Binding a thioredoxin family protein with a nanobody

The chemical problem at this site is that oily and polar groups lie side by side. A binder has to cover isoleucine, proline and methionine while accommodating histidines, charged side chains and backbone groups that would otherwise bond to water. The target is a thioredoxin family protein from Synechococcales, possibly one domain of it, and the binder is a nanobody. All structures and outcomes here are model predictions rather than experimental results.

Target sequence: MRVVQLTLYSRVGCCLCKGLEDKLRDISWQKIHPQLDFSVKNIDGFEVTDDERARFSMEVPVLTLHSTKGSLVELPRVSPRLRGKDLAIWLHKQIQMNIERVN

Starting nanobody: EVQLVESGGGLVQAGGSLRLFCAASGFTVSDYVMAWLRQAPGKRREWVALINVLDLTIYADSVKDRFTISRDNAKNTVSLQMNSLKPEDTAIYFCARFLDGPPDLWGQGTQVTVSS

This is the structural model for those sequences.
């Protein structure tokens, strides 16, 4: 099974970003997608390239999927009402729909 | 003691179908991520299908739309329905359990041979 990187691009002080981060950290990824790695990148930090900043800075929070061989895929905006199990189901469907592009 | 036992393998013609079964003992399959993997002669073991604790499934590209993983909680089994079989599907098929990352329990495997 391929390792899938789920990345949240976030900004310090962004309430929507923090809210989404908290919901994503509440998911037991080992029980849903054991080869998924979740991380948060500060959009204003050194770890974000100039290209990523140009693409995402005005749109945070942004979720992306990436595999070691695939192109980076930007996910649709997460509905404010999605949380817990429903959020996990939604993310699973996004991963399934994008497996070929992430591969 | 925890154990996985695969069955249902055999010889089948290309285009045919086969259903594999994985019987678990010593634990409840619905509490874990369960998967099927396969290994062809001279090749490394590859992932085939996975079912998670929410009954959501993931498939390798090579088997998508042909194979279906399912779980029967009453029988404590996982199964793999394999349709439209190809010679490239010839392998030993293994059932596996995930605990904290990589698989921590495997069965002994069941041979599937697809003839042209």
């Amino acid at each position: 099974m391929r390792v899938v990187q789920l990345t949240l691009y976030s900004r310090v002080g962004c309430c929507l970003c923090k809210g989404l981060e908290d919901k994503l950290r509440d998911i037991s990824w080992q029980k849903i997608h054991p080869q998924l790695d979740f991380s948060v990148k500060n959009i204003d930090g050194f770890e974000v390239t100039d290209d990523e900043r140009a693409r995402f800075s005005m749109e945070v929070p942004v979720l992306t999927l990436h595999s070691t061989k695939g192109s980076l895929v930007e996910l649709p905006r997460v509905s404010p009402r999605l949380r817990g199990k429903d959020l996990a189901i939604w993310l699973h469907k996004q991963i399934q729909m994008n497996i070929e592009r992430v591969n | 003691e925890v154990q996985l036992v695969e069955s249902g393998g055999g010889l089948v013609q290309a285009g045919g179908s086969l259903r594999l079964f994985c019987a678990a003992s010593g634990f409840t399959v619905s509490d874990y991520v369960m998967a099927w993997l396969r290994q062809a002669p001279g090749k490394r073991r590859e992932w085939v299908a996975l079912i998670n604790v929410l009954d959501l499934t993931i498939y390798a590209d090579s088997v998508k739309d042909r194979f279906t993983i399912s779980r029967d909680n009453a029988k404590n089994t996982v199964s793999l329905q394999m349709n439209s079989l190809k010679p490239e599907d010839t392998a030993i098929y293994f059932c596996a359990r995930f605990l904290d990352g990589p698989p921590d329990l495997w069965g002994q495997g069941t041979q599937v041979t697809v003839s042209s």

Numbering is sequential along each chain and follows no antibody scheme. Initially, the binder's CDR2 loop lies against the target's helical residues Lys31, Ile32, Lys85, Ile89 and His92. Binder Val33 in CDR1 and Phe98 in CDR3 meet Pro34 in a target loop, while framework residues Trp47 and Asp61 engage target Met1 and Arg2. Each mutant carries substitutions in the binder and is compared with the parent, the best design so far, which only an improvement replaces.

Q: Does L50A+N52L+P102L improve predicted binding?

A: No, it is a regression. In the parent's CDR2, Leu50 rests against target Met1 and Pro34, and Asn52 hydrogen-bonds to the backbone of target Ile32. Pro102 in CDR3 only grazes target Gln35. The mutant has no reliable modelled placement. Alanine covers less surface and leucine's side chain cannot hydrogen-bond, so either loss could matter.

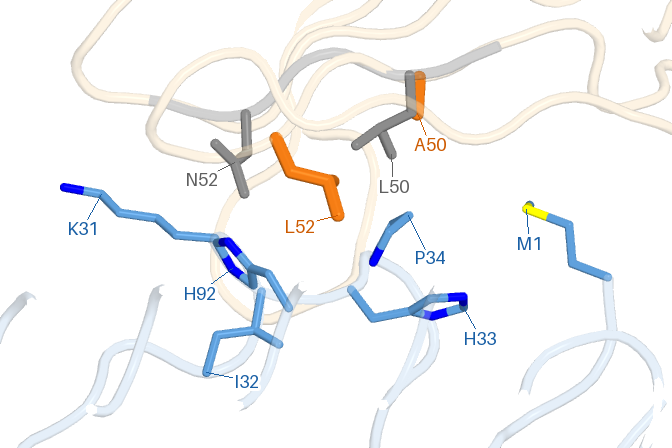
N52L and L50A near target Met1, Ile32 and Pro34, with old side chains gray, new ones orange and target residues blue. These views use one predicted model apiece and draw its polar contacts as dashes; the description keeps to bonds found in a majority of the models.

Q: Does L50N+N52S+L56I help or harm?

A: It harms predicted binding, and no clear arrangement emerges. A polar group replaces the leucine beside target Met1, serine may be too short to reach the target's Ile32 backbone, and the CDR2 side chain covering target Ile89 and His92 changes shape. These effects cannot be separated.

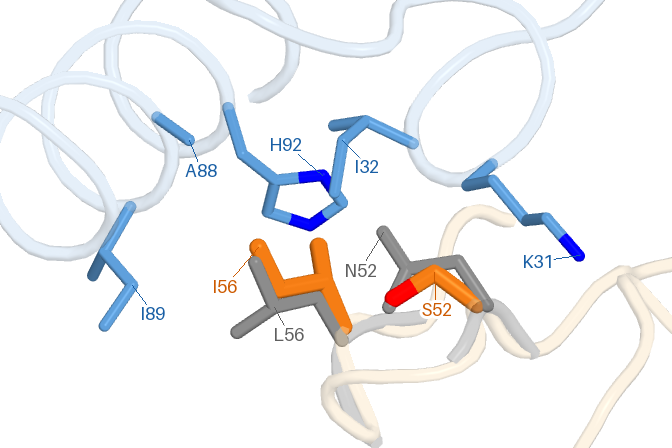
L56I and N52S laid onto the parent's pose, near target Ile32, Ile89 and His92.

Q: Is N52L+F98Y a stronger binder?

A: No, it is predicted to be weaker. The binder again gives up the amide that bonds to target Ile32, and its CDR3 ring beside target Met1 and Pro34 gains a hydroxyl. With the mutant's placement uncertain, the missing bond is only a plausible cause.

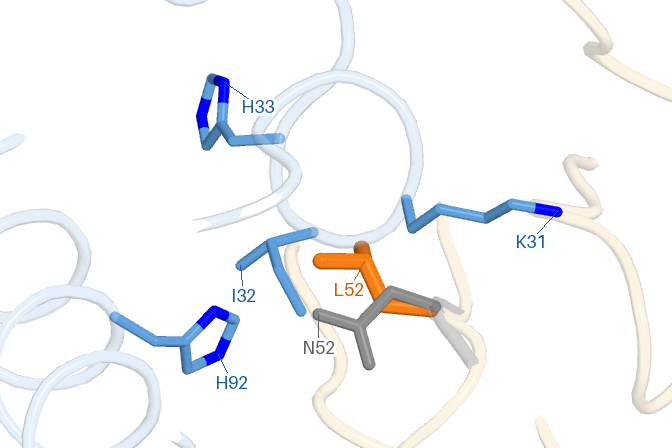
N52L laid onto the parent's pose, near target Lys31, Ile32 and His33.

Q: Should D31H bind worse than the parent?

A: Yes, the prediction is worse. Asp31 in CDR1 makes only glancing contact with target Lys31, yet the histidine mutant finds no dependable fit. Opposite charges attract without close packing, so removing the negative charge may be the cost.

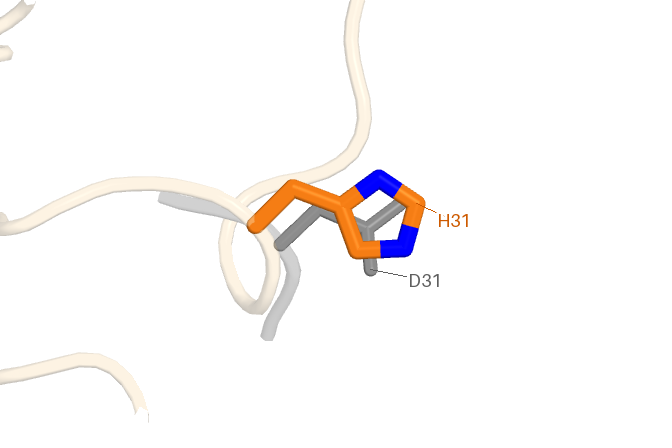
D31H, with no target residue close enough to be drawn.

Q: Does L56K represent an improvement?

A: No, a predicted regression. Binder Leu56 covers Ile89 and His92 on a target helix, whereas the lysine mutant cannot be placed with confidence. A charged group probably loses too much of its hydration in this partly oily spot.

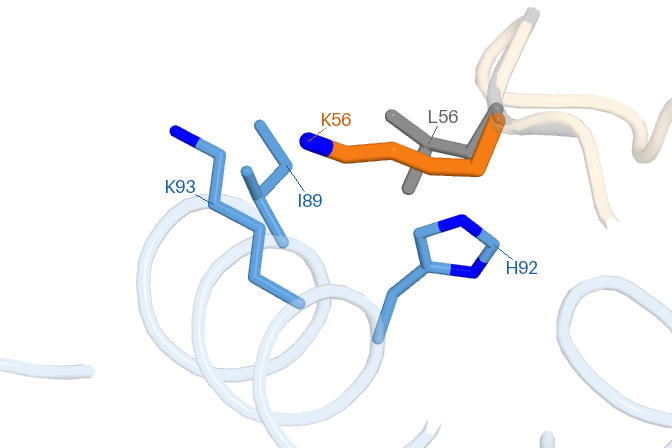
L56K laid onto the parent's pose, near target Ile89, His92 and Lys93.

Q: Plainly, does I58Q help or harm binding?

A: Neither, really, as predicted binding is about the same. Ile58 in CDR2 lies against target His33 and His92. Glutamine keeps the His92 contact and hydrogen-bonds to His33, perhaps an even exchange of packing for polar bonding. The parent keeps isoleucine.

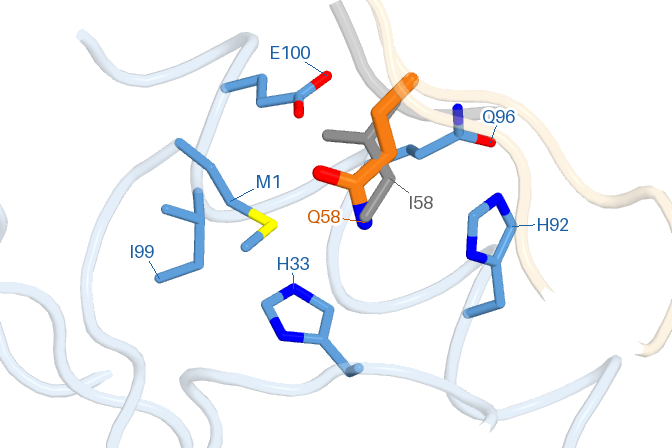
I58Q among target His33, His92 and Gln96.

Q: Does G101N make a stronger binder?

A: No, a weaker one is predicted. Gly101 in CDR3 skims target Gln30, Pro34 and Gln35, and with asparagine the complex is poorly defined. Glycine needs little room and allows unusual backbone angles, either of which this loop may require.

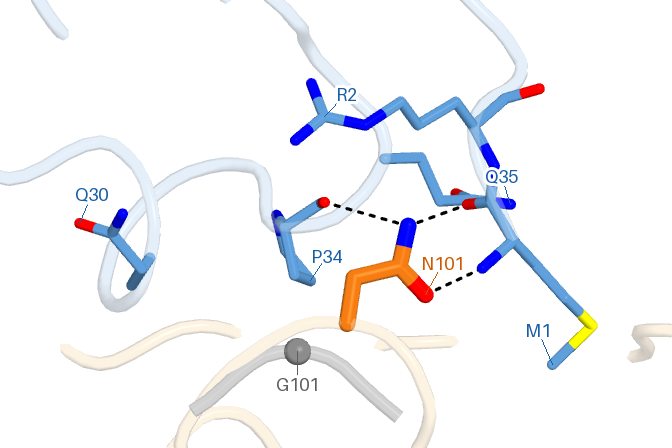
G101N near target Gln30, Pro34 and Gln35.

Q: Should L50G+L54F+D100G fall below the parent?

A: Yes, it is expected to bind worse. The parent's Leu50 touches target Met1 and Pro34, its CDR2 Leu54 meets target Ile32 and Lys85, and its CDR3 Asp100 brushes target Gln30. The mutant's contacts are uncertain. The glycines could loosen the loops, or the ring could crowd a space suited to leucine.

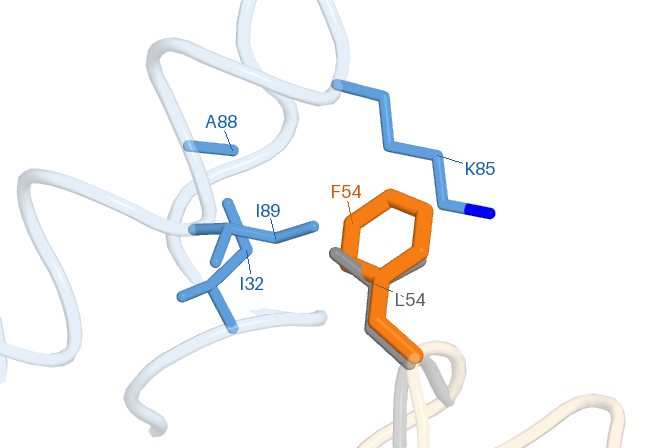
L54F near target Ile32, Lys85 and Ile89.

Q: Is V53Q+I58S an improvement?

A: No, computed binding declines, and the binder has no settled position. Val53 in CDR2 rests on target Lys31 and shares a backbone hydrogen bond with it. Glutamine could keep that bond in principle but may pack differently, while serine at binder position 58 offers target His33 and His92 less surface. Either could be responsible.

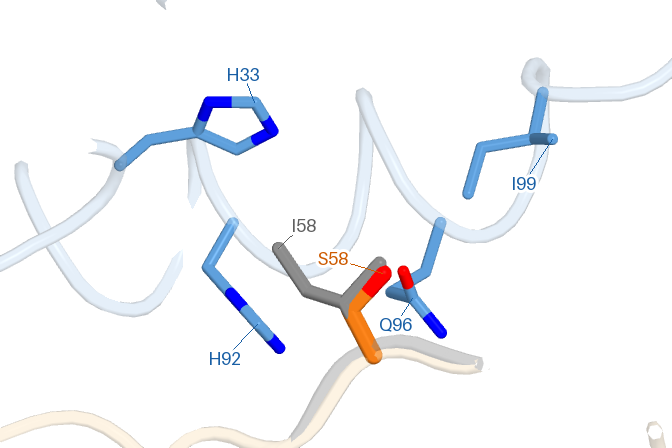
I58S laid onto the parent's pose, near target His33 and His92.

Q: Is I58L helpful or harmful?

A: It helps predicted binding and becomes the parent. Where isoleucine touches target His33 and His92, leucine reaches target Gln96 and Ile99. Binder Asp61 also gains contact with target Glu100, while binder Leu50 leaves target Pro34. Leucine and isoleucine are isomers, so the benefit presumably comes from shape, with a branch farther from the backbone suiting this helix.

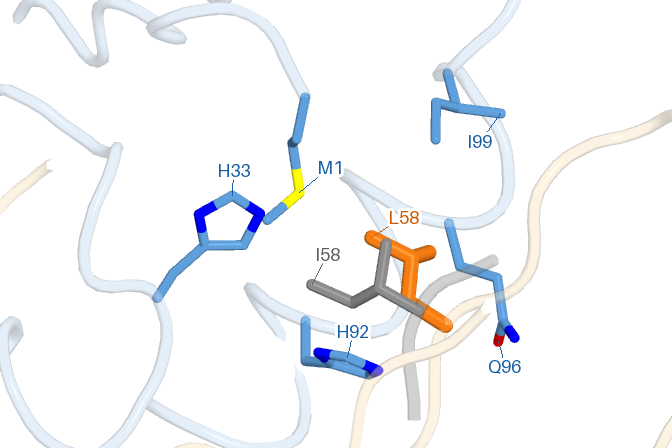
I58L among target His33, His92, Gln96 and Ile99.

Q: Does L50M+V53I+L56I bind more strongly?

A: No, it is predicted to be far weaker, with no trustworthy pose. Binder Leu50 has no steady partner in this parent, but binder Val53 holds target Lys31 and binder Leu56 covers target Ile89 and His92. All the replacements are hydrophobic, which suggests that CDR2 needs particular shapes as well as oiliness.

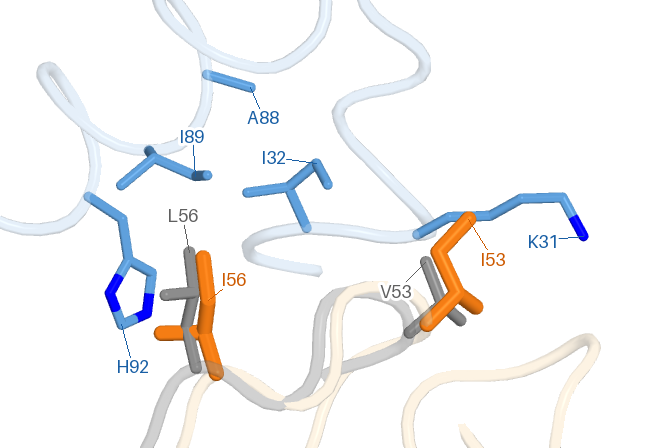
V53I and L56I near target Lys31, Ile89 and His92.

Q: Is N52T expected to bind worse than the parent?

A: Yes, far worse. Binder Asn52 both touches target Ile32 and bonds to its backbone, and the threonine mutant cannot be reliably positioned. Threonine can hydrogen-bond, but it is shorter and branches early, so asparagine's reach and geometry appear to matter.

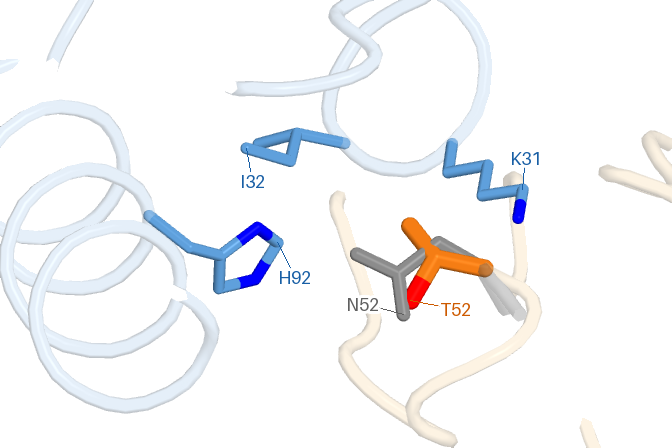
N52T near target Lys31, Ile32 and His92.

Q: Does Y59T+F98Y improve binding?

A: Yes, an improvement is predicted, and both substitutions are carried forward. Position 59 in CDR2 has no steady target contact before or after. Binder Tyr98 keeps the parent ring's contacts with target Pro34 and Gln35 but loses Met1. These contacts do not explain the gain, and neither substitution can be credited alone. The result does suggest that N52L was the liability in N52L+F98Y.

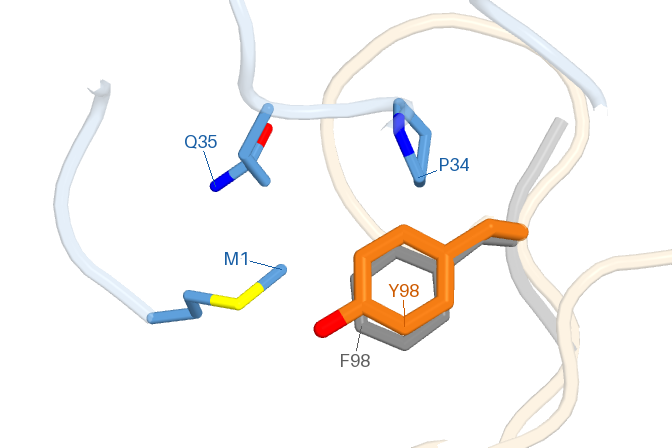
F98Y near target Met1, Pro34 and Gln35.

Q: Does N52F+D100N+P102E help or harm?

A: It greatly harms predicted binding and leaves the pose unresolved. Phenylalanine's bulky ring cannot reproduce the hydrogen bond to target Ile32. The CDR3 substitutions shift a negative charge between positions that only graze target Gln30 and Gln35. Given N52T, losing the asparagine is the likeliest cause, though it is not isolated here.

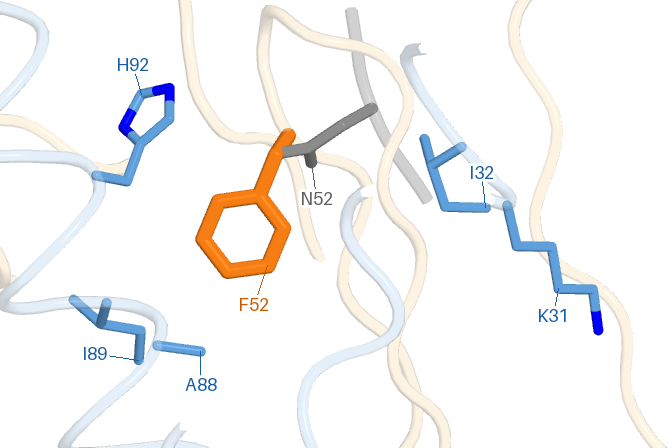
N52F near target Ile32, Ile89 and His92.

Q: Is the G101Q mutant a stronger binder?

A: No, its modelled binding is far weaker. Glutamine settles against target Gln35, which glycine hardly reaches, but binder Tyr98 loses that same partner and binder Leu58 loses target Ile99. The added side chain seems to win its contact by displacing others.

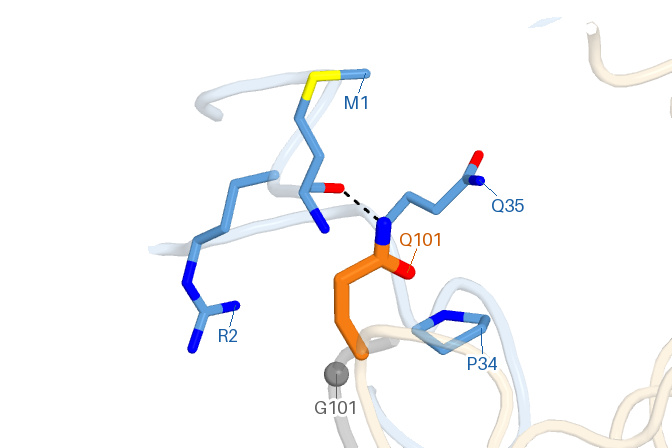
G101Q near target Met1, Pro34 and Gln35.

Q: Should L54V bind less well than the parent?

A: Yes, predicted binding is far worse. Binder Leu54 spans target Ile32 and Lys85, and with valine no convincing placement appears. Valine is also nonpolar but one carbon shorter, so it probably cannot fill the same space.

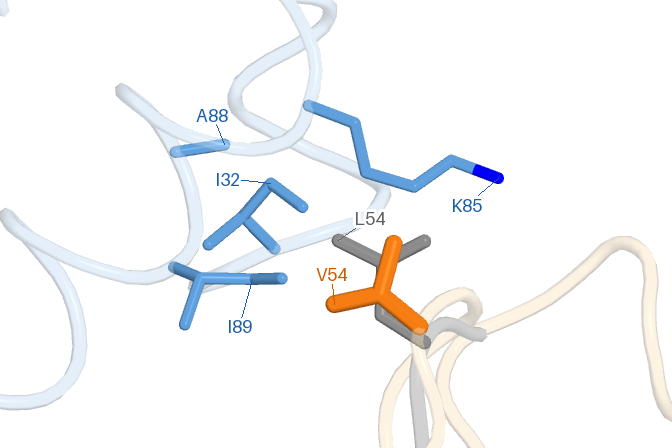
L54V near target Ile32, Lys85 and Ala88.

Q: Does L58Q improve on the parent?

A: No, it is a large predicted regression. Glutamine hydrogen-bonds to target His33 but gives up leucine's packing against target Gln96 and Ile99. This fits the earlier results, in which glutamine only matches isoleucine and leucine surpasses it. The bond alone apparently cannot repay the lost packing.

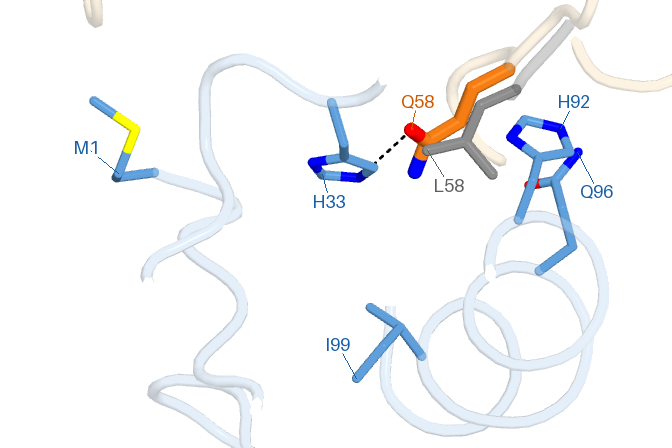
L58Q among target His33, Gln96 and Ile99.

Q: Does V29F+L50V+L58Q help or harm binding?

A: It helps in the prediction, and all three substitutions are kept. Binder Gln58 again trades target Gln96 and Ile99 for a bond to His33, but now it also touches target Met1 and bonds to the backbone of target Arg2. Binder Val50 retains leucine's contact with Met1, and position 29 in CDR1 has no steady target contact either way. Elsewhere, binder Asp31 gains a salt bridge to target Lys31, binder Trp47 meets target Arg2, and the backbone of binder Thr59 bonds to that arginine.

Since L58Q alone fares badly in the same parent, V29F, L50V or both must make the difference. The smaller valine may leave room for glutamine to approach the start of the target chain, or phenylalanine may reshape CDR1, but neither is tested separately.

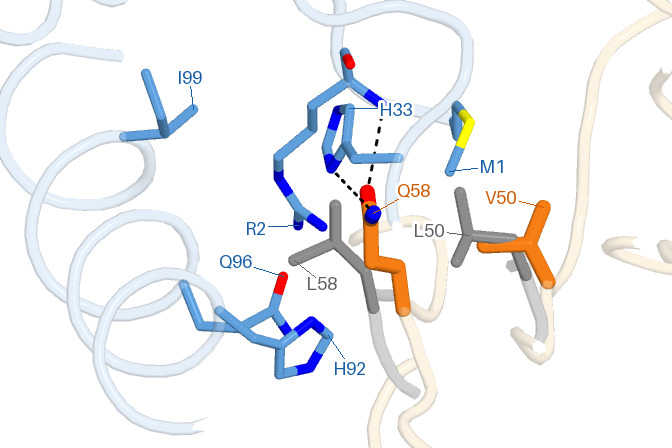
L58Q and L50V near target Met1, Arg2 and His33.

The best design overall carries V29F+L50V+I58Q+Y59T+F98Y relative to the start. It is predicted to bind far better than the starting nanobody, although its modelled interface is only moderately confident.

Final nanobody: EVQLVESGGGLVQAGGSLRLFCAASGFTFSDYVMAWLRQAPGKRREWVAVINVLDLTQTADSVKDRFTISRDNAKNTVSLQMNSLKPEDTAIYFCARYLDGPPDLWGQGTQVTVSS

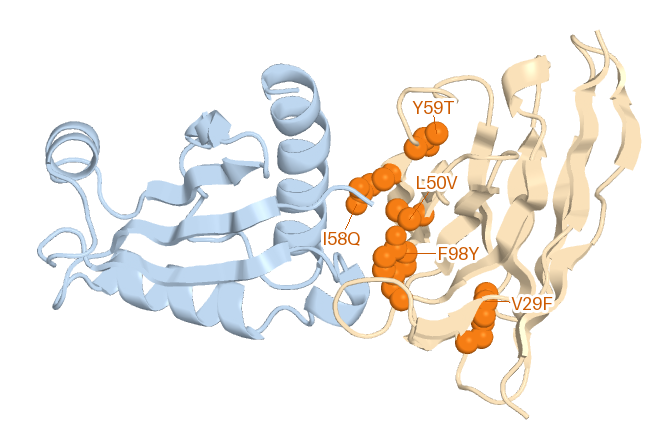
The whole final complex, with the target pale blue, the binder pale orange and side chains that differ from the start as orange spheres.

Against this target, the predictions favor a closely fitted CDR2. On the binder, that means Asn52 bonding to the backbone of target Ile32, Val53 pairing with target Lys31, and leucines at 54 and 56 covering target Ile32, Lys85, Ile89 and His92. Binder position 58 depends on its company: leucine is favored for packing on the helix, while glutamine, bonding to target Arg2 and His33, comes out ahead only alongside binder Phe29 and Val50.

Around this core, the favored design has an aromatic ring over target Pro34, supplied by Tyr98 and introduced together with Thr59, and a glycine at 101 whose backbone bonds to that proline. Binder Trp47 and Val50 cover target Met1, and binder Asp31, Asp61 and Lys64 form salt bridges with target Lys31, Arg2 and Glu100 respectively, although Asp61 also lies near the like charge of Glu100. The predictions argue against replacing the binder's Asn52, shortening Leu54, putting lysine at 56, exchanging Asp31 for histidine or adding an amide side chain at 101.